Researcher: The target is a helix-turn-helix protein from Desulfomicrobium: MLELTKTLRTDGLVVISAAIPADRVDAVARAIVDAVEANIPADEVFPESTPGRVLAGARGLRGMTQAALAAVIGVHKSHISGMERGARPIGKGMAKKLGEALDMNWKVFLG

The starting nanobody, numbered sequentially along its chain, is: QVQLQESGGGLVQAGGSLRLSCAASGNISSGKTVGWYRQAPGKEREFVAAITKGGKPGYADSVKGRFTISRDNAKNTVYLQMNSLKPEDTAVYYCASIDRKYWGQGTQVTVSS

Here is the predicted structure of the unmutated complex.
Amino acid sequence: MLELTKTLRTDGLVVISAAIPADRVDAVARAIVDAVEANIPADEVFPESTPGRVLAGARGLRGMTQAALAAVIGVHKSHISGMERGARPIGKGMAKKLGEALDMNWKVFLG
Amino acid sequence: QVQLQESGGGLVQAGGSLRLSCAASGNISSGKTVGWYRQAPGKEREFVAAITKGGKPGYADSVKGRFTISRDNAKNTVYLQMNSLKPEDTAVYYCASIDRKYWGQGTQVTVSS
């Protein structure tokens, strides 16, 4: 079995280490690059992903609560909660506010 | 190249105040969303506050009402005004781009009882 180790860096990045056969290095390296640099929307990588799941993940990676994100974009916390559960749609205008607040491509929030 | 540099940490008595600064240089637009994070010994790094390019702030519940984040776009600097400090606020404070790609080296804040 392939053994992986994960080490958290002070800059928030994670170092993944594994010993792999030399003839597999290029294939493994390509897979890692593709996974990290994917321009593929979340729904193409994880077909069950919704705009709400994308939002919750992006918020969570930044350590923000729903209340903190709501304050940043100027809405009530229930709007964030509703969007993350899928009970409230994310329109283009809202997607742009979220993209600015979270510093990411707003189109990822459109389903 | 992007550099973030914190300053303003130190030792302060409970109930006191400190103002932290985060100076950005390089390619970070002064209009990007910037966040403050903190890490106490033995604990995970936690979100404290963020401010958008338009100046909209957001805060963690534990600091809301006591801390104020602001920015001066002319100086490319983000500030964290920390009032009514408690021993629980003792930590290394980091500023970072909100996507967490760029981090400062941190500034120690110690609040004595």
């Amino acid at each position: 079995m392939l053994e992986l180790t994960k080490t958290l860096r002070t800059d928030g990045l994670v170092v993944i280490s594994a010993a792999i056969p030399a003839d597999r290095v290029d294939a493994v390296a390509r897979a890692i690059v593709d996974a990290v640099e994917a321009n593929i929307p979340a729904d193409e990588v994880f077909p069950e992903s919704t705009p709400g799941r994308v939002l919750a993940g992006a918020r969570g990676l930044r350590g923000m609560t729903q209340a903190a994100l709501a304050a940043v974009i100027g809405v009530h916390k229930s709007h964030i909660s509703g969007m993350e559960r899928g009970a409230r749609p994310i329109g283009k205008g809202m997607a742009k506010k979220l993209g600015e607040a979270l510093d990411m491509n707003w189109k990822v929030f459109l389903g | 190249q992007v550099q973030l540099q914190e300053s303003g940490g130190g030792l302060v008595q409970a109930g006191g105040s400190l103002r932290l600064s985060c100076a950005a240089s390089g390619n970070i637009s002064s209009g990007k969303t910037v966040g403050w994070y903190r890490q106490a010994p033995g604990k995970e790094r936690e979100f404290v506050a963020a401010i958008t390019k338009g100046g909209k702030p957001g805060y963690a519940d534990s600091v809301k009402g006591r801390f104020t984040i602001s920015r001066d776009n002319a100086k490319n600097t983000v500030y964290l005004q920390m009032n009514s400090l408690k021993p629980e606020d003792t930590a290394v404070y980091y500023c970072a781009s909100i996507d967490r790609k760029y981090w400062g080296q941190g500034t120690q804040v110690t609040v004595s009882s």

Modeller: All structures and binding changes here are computed predictions, unconfirmed by measurement.

Researcher: True or false: T33N with Y59R strengthens binding to the target.

Modeller: False; predicted binding gets much weaker. In the starting design, our parent, T33 in CDR1 hydrogen-bonds to the backbone of target E100 and A101 and rests against A101. Y59 in CDR2 only grazes target A68. The variant has no reliable docked structure. Asparagine may not reproduce threonine's geometry, but either mutation could be responsible.

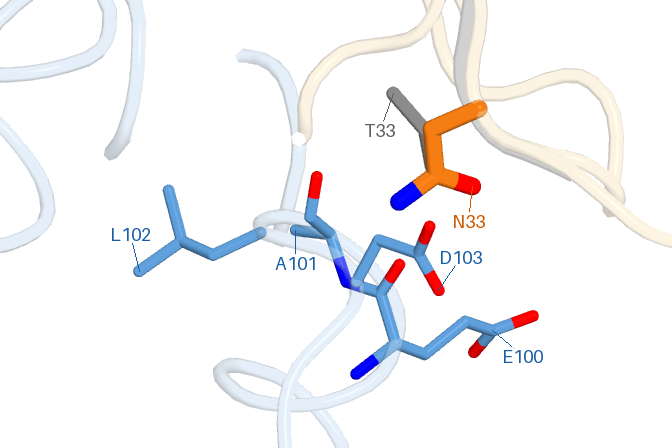
T33N overlaid on the parent's pose near target E100, A101, L102 and D103, with the old side chain gray, the new one orange and target residues blue. Dashes in these pictures mark polar contacts in a single prediction; only those that persist from model to model count as bonds in the text.

Researcher: Evaluate the effect of I98T and D99T, both in CDR3, on affinity.

Modeller: Predicted affinity decreases sharply. The parent's I98 nestles against target R62, M64, L102 and D103, while its D99 sits near the like charge of D103. Threonine removes that charge but also makes position 98 smaller and more polar, which may cost hydrophobic contact. The variant's placement is too uncertain to tell.

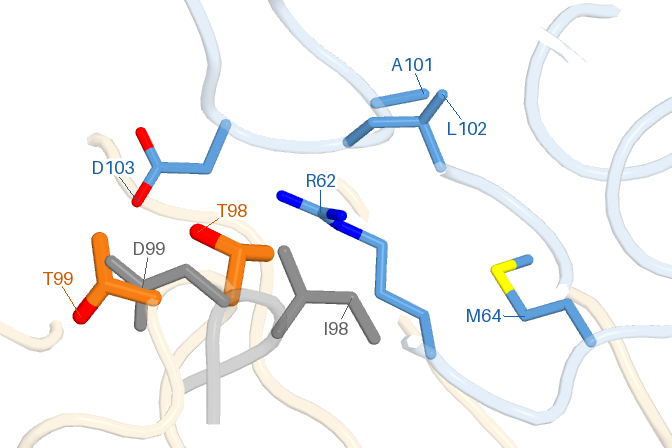
I98T and D99T overlaid on the parent's pose near target R62, M64, L102 and D103.

Researcher: Do K53R and K56L in CDR2 improve complementarity at the interface?

Modeller: No, modelled binding worsens greatly. Binder K53 lies against target E100 and forms a salt bridge with it, and K56 leans on target V72. Arginine keeps the charge and leucine could suit a valine neighbour, yet no convincing complex emerges. The contacts don't explain why.

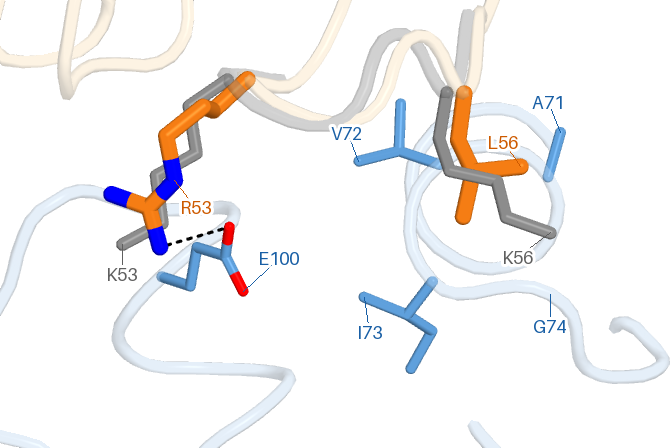
K53R and K56L with target V72, G74 and E100.

Researcher: Estimate whether K56Y alone improves, impairs or maintains binding.

Modeller: It likely impairs it badly, with no dependable binding mode predicted. Lysine offers target V72 a slender, flexible hydrocarbon stretch ending in a charge. A rigid aromatic ring may be a poor substitute, and the earlier leucine also lacked that flexibility and charge.

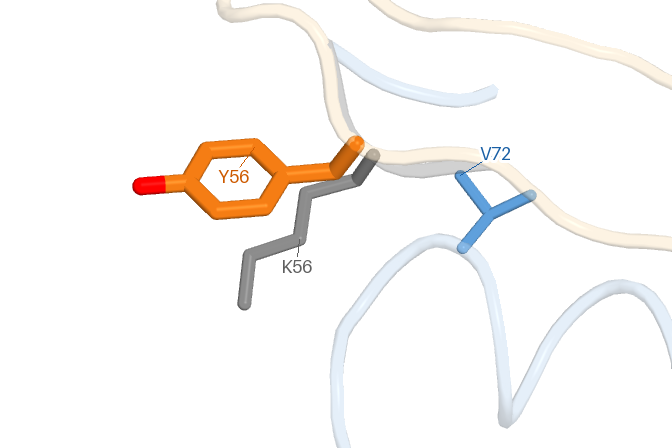
K56Y beside target V72.

Researcher: Tell me what K53E does to affinity.

Modeller: It lowers predicted affinity steeply. The parent's salt bridge to target E100 becomes impossible, and the model cannot settle on a complex. Repulsion between the glutamates is a plausible cause, though it cannot explain the earlier arginine variant, which also carried K56L.

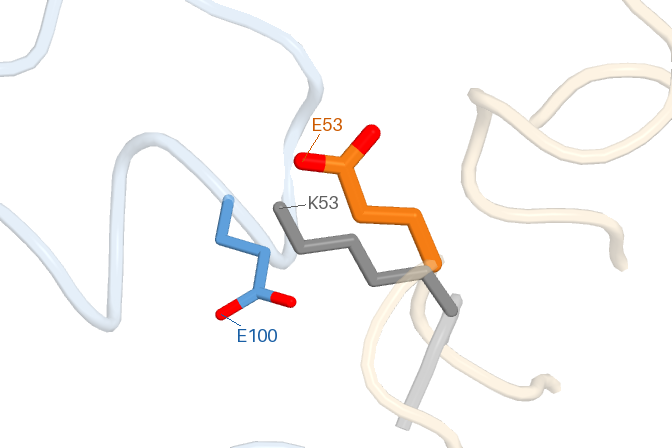
K53E beside target E100.

Researcher: True or false: T33I with D99H strengthens binding.

Modeller: False; computed binding is far weaker. Isoleucine keeps the branching of T33 but has no hydroxyl to offer the backbone of target E100 and A101. Histidine removes the negative charge near target D103 while adding a ring. Without a trustworthy structure, I can't separate their effects.

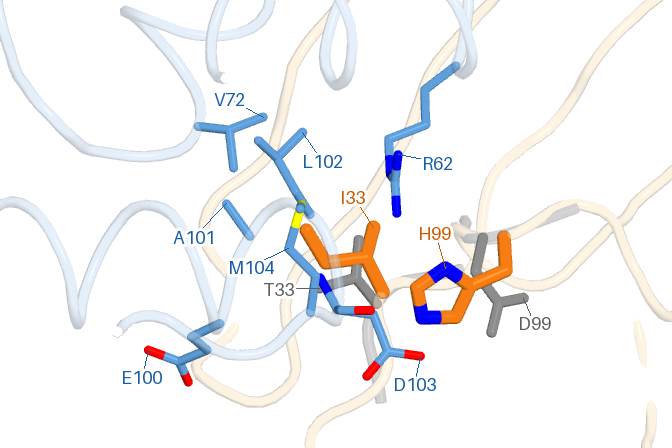
T33I and D99H overlaid on the parent's pose near target E100, A101 and D103.

Researcher: How would you evaluate the effect of I98R?

Modeller: Expected affinity drops heavily, and the binder no longer docks convincingly. Arginine might seem a partner for target D103, but I98 also touches the nonpolar M64 and L102 and the positive R62. I infer that this spot suits isoleucine's compact hydrophobic shape better than a long, charged chain.

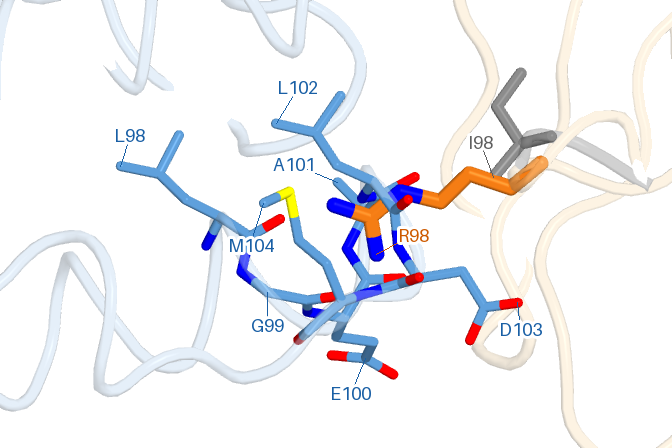
I98R overlaid on the parent's pose near target A101, L102 and D103.

Researcher: Do T33V and Y59D improve complementarity?

Modeller: No, predicted binding is much worse, and the complex is unresolved. Valine nearly matches threonine's shape, so it could still touch target A101, but its side chain cannot hydrogen-bond. Aspartate replaces the ring near target A68 with a charge. A need for threonine's particular polar geometry would fit every mutation at 33 so far, although none comes alone.

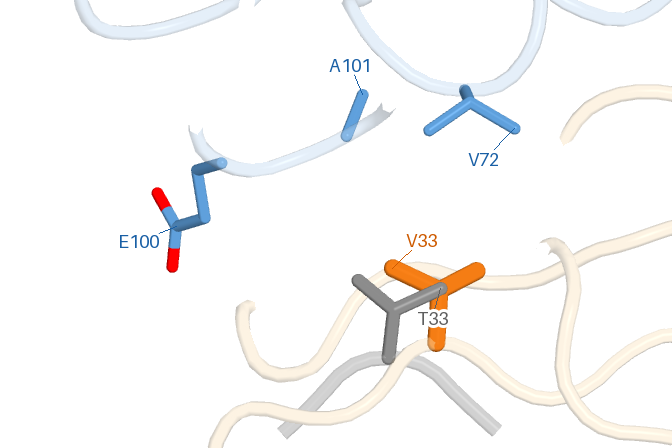
T33V with target V72, E100 and A101.

Researcher: Estimate what T52V together with D99N does to binding.

Modeller: It likely improves it. In CDR2, T52 touches target A101, whereas V52 reaches both A101 and V72, a nonpolar pair suited to its methyl groups. N99 replaces the like-charge encounter with target D103 by a hydrogen bond and close contact. Elsewhere, binder K56 gains contact with target G74, and K53 loosens against target E100. Either mutation could supply the gain. This variant becomes the parent.

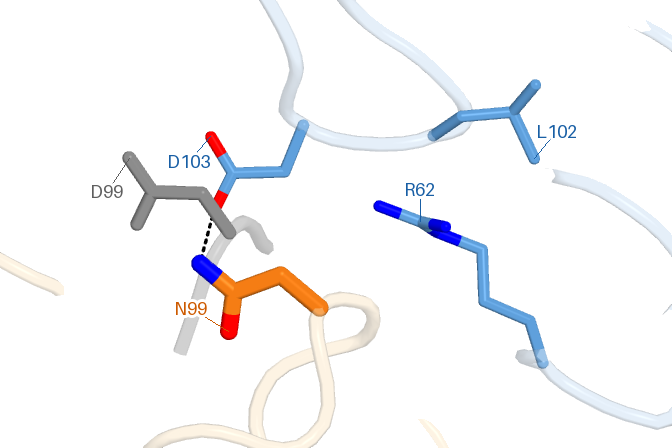
D99N with target R62, L102 and D103.

Researcher: Tell me what K56G and N99S do to that parent's affinity.

Modeller: They lower it greatly in the prediction. G56 makes a backbone-to-backbone hydrogen bond with target V72, but the lysine's contacts with V72 and G74 are gone. S99 merely brushes target R62 and D103, without asparagine's hydrogen bond. Framework F47 also loses target A68. The new bond apparently cannot make up for the combined losses.

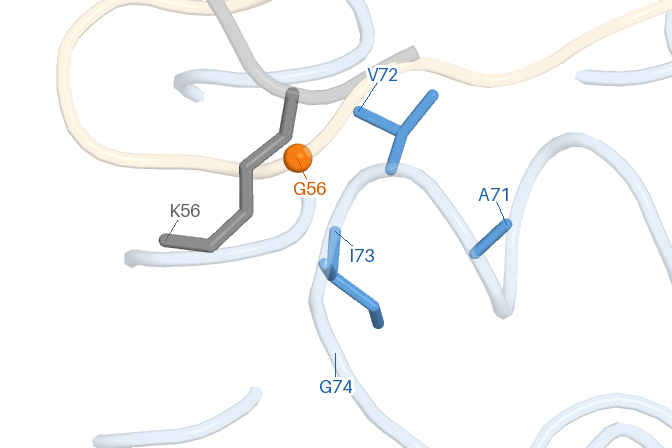
K56G with target A71, V72, I73 and G74.

Researcher: True or false: A50S with I98V strengthens binding.

Modeller: False; modelled binding weakens severely, with no credible docking. A50 in CDR2 lightly touches target M64 and V72, so serine brings a hydroxyl to nonpolar surroundings. Valine shortens I98 by a carbon and may underfill its place against target M64 and L102. Both are possible causes.

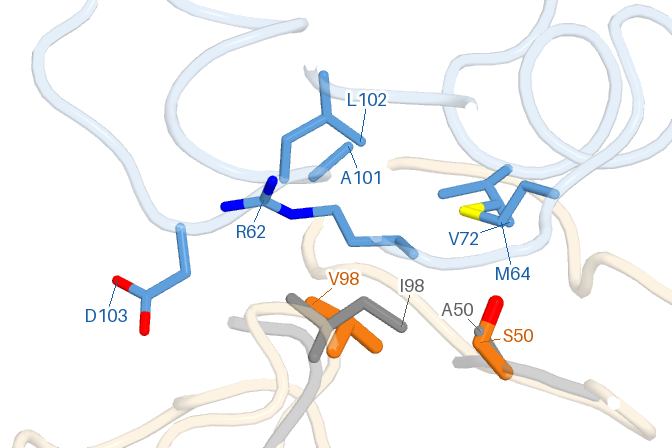
A50S and I98V overlaid on the parent's pose near target R62, M64, V72 and L102.

Researcher: Evaluate the effect of G54S in CDR2.

Modeller: Predicted affinity increases. Neither glycine nor serine makes a lasting contact with the target, so contacts don't explain the gain. Serine restricts the backbone more and might steady the loop carrying V52 and K56, but that is conjecture. G54S joins T52V and D99N in the parent.

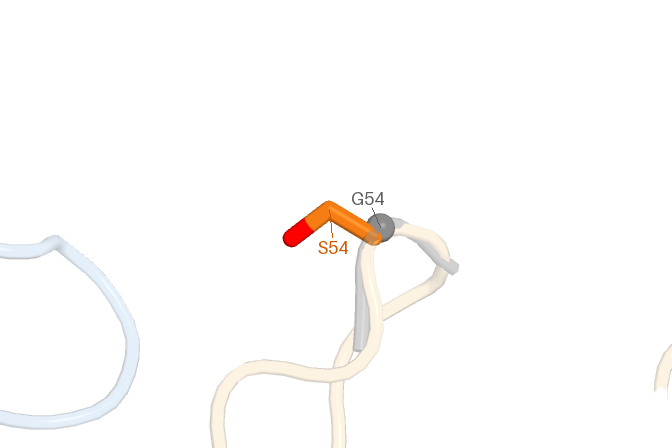
G54S, with no target residue close enough to be drawn.

Researcher: Does the reversal N99D improve complementarity?

Modeller: No, computed binding is essentially unchanged, even though the hydrogen bond to target D103 gives way to neighbouring like charges again. That bond therefore seems to add little here, which suggests T52V supplied more of the pair's earlier gain. The parent keeps N99.

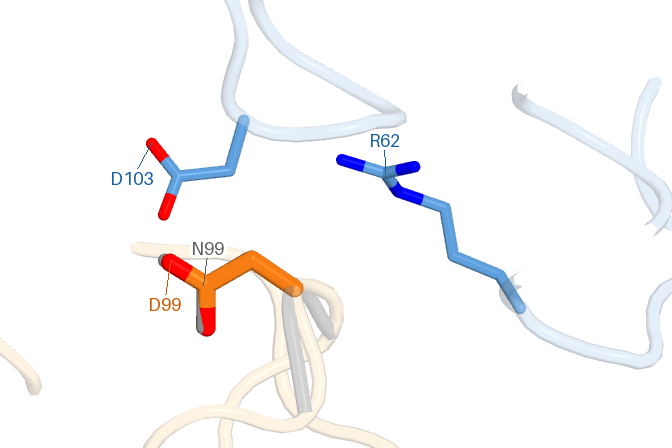
N99D near target R62 and D103, with the parent laid onto the variant's pose.

Researcher: Estimate whether Y59F with N99Y improves, impairs or maintains binding.

Modeller: It likely impairs it greatly; the prediction finds no firm placement. Y59, hardly touching target A68, loses only its hydroxyl. Position 99 trades a small amide bonded to target D103 for a large ring. Since aspartate is tolerated without that bond, shape is a likelier problem there, but Y59F cannot be excluded.

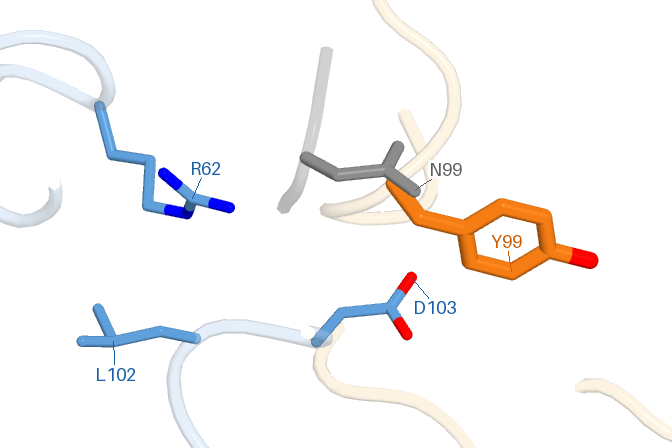
N99Y overlaid on the parent's pose near target R62, L102 and D103.

Researcher: Tell me what K53Q and G58R do to affinity.

Modeller: They reduce predicted affinity drastically and leave the docking uncertain. In this parent, K53 has only a faint contact with target E100, and glutamine removes its charge. G58 in CDR2 skims a target helix at A68, A71 and V72, where arginine may have no room. Neither effect is isolated.

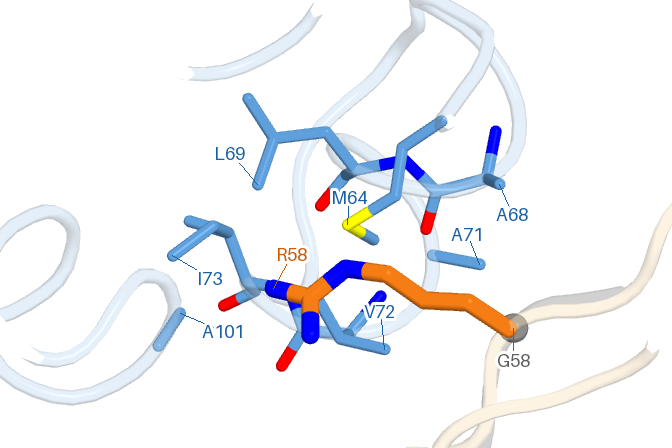
G58R overlaid on the parent's pose near target M64, A68, A71 and V72.

Researcher: True or false: K32H in CDR1 strengthens binding.

Modeller: False; expected binding is far weaker, with no well-defined complex. The parent's K32 forms a salt bridge with target D103. Histidine is shorter and mostly uncharged at neutral pH, so it probably cannot sustain that pairing.

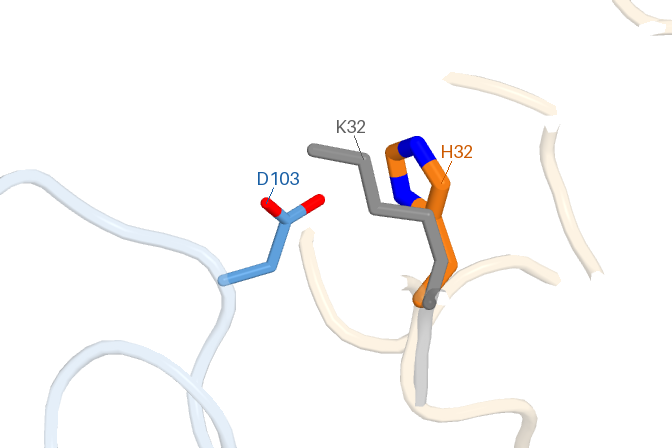
K32H overlaid on the parent's pose beside target D103.

Researcher: And how do you evaluate K32H combined with I98L?

Modeller: Predicted affinity again falls far below the parent's, without a reliable structure. Besides giving up the lysine that pairs with target D103, this moves the branch of the side chain lying against target R62, M64 and L102. K32H alone is already damaging, so we learn only that leucine does not rescue it.

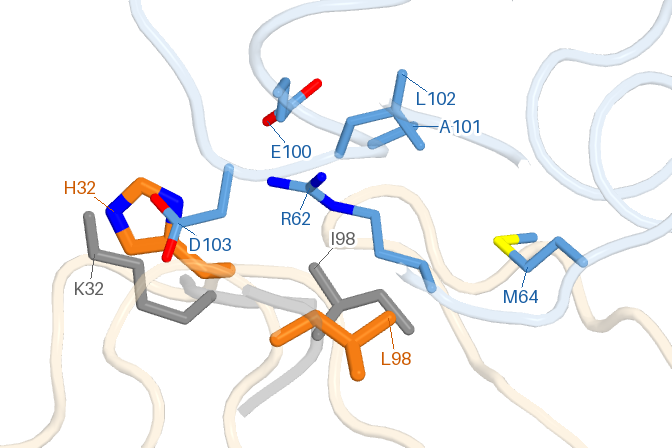
K32H and I98L overlaid on the parent's pose near target R62, M64, L102 and D103.

Researcher: Which design is best overall?

Modeller: The parent from step 12, carrying T52V, G54S and D99N. It is predicted to bind far better than the start, with a confidently modelled interface.

Its sequence is: QVQLQESGGGLVQAGGSLRLSCAASGNISSGKTVGWYRQAPGKEREFVAAIVKSGKPGYADSVKGRFTISRDNAKNTVYLQMNSLKPEDTAVYYCASINRKYWGQGTQVTVSS

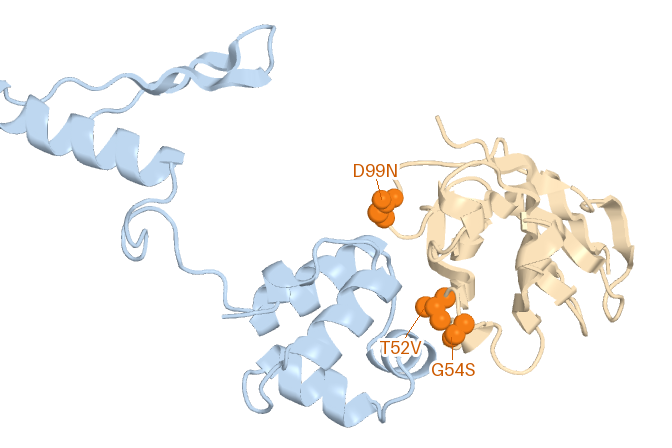
The final complex, with the target pale blue, the binder pale orange and side chains that differ from the start as orange spheres.

Researcher: What does this target want from a binder?

Modeller: The predictions favor nonpolar contacts surrounded by well-placed polar groups. Binder I98 supplies a branched hydrophobic side chain against target R62, M64, L102 and D103. V52 bridges target V72 and A101, the flexible K56 lies along target V72 and G74, and framework F47 covers target G63, M64 and A68.

For polar contacts, they favor a long positive side chain at binder 32 for target D103, and threonine at 33 for the backbone of target E100 and A101. Binder Y37 and R100 hydrogen-bond to the backbone of target R62 and L61 respectively, though neither they nor F47 are varied. Position 99 accepts asparagine or aspartate, and serine is preferred to glycine at 54 without a steady target contact.

The clearest things to avoid, each from a single mutation, are histidine at binder 32, glutamate at 53, tyrosine at 56 and arginine at 98. Changes at 33, 50, 58 and 59 fare poorly only in pairs, so the predictions favor keeping those residues with less certainty.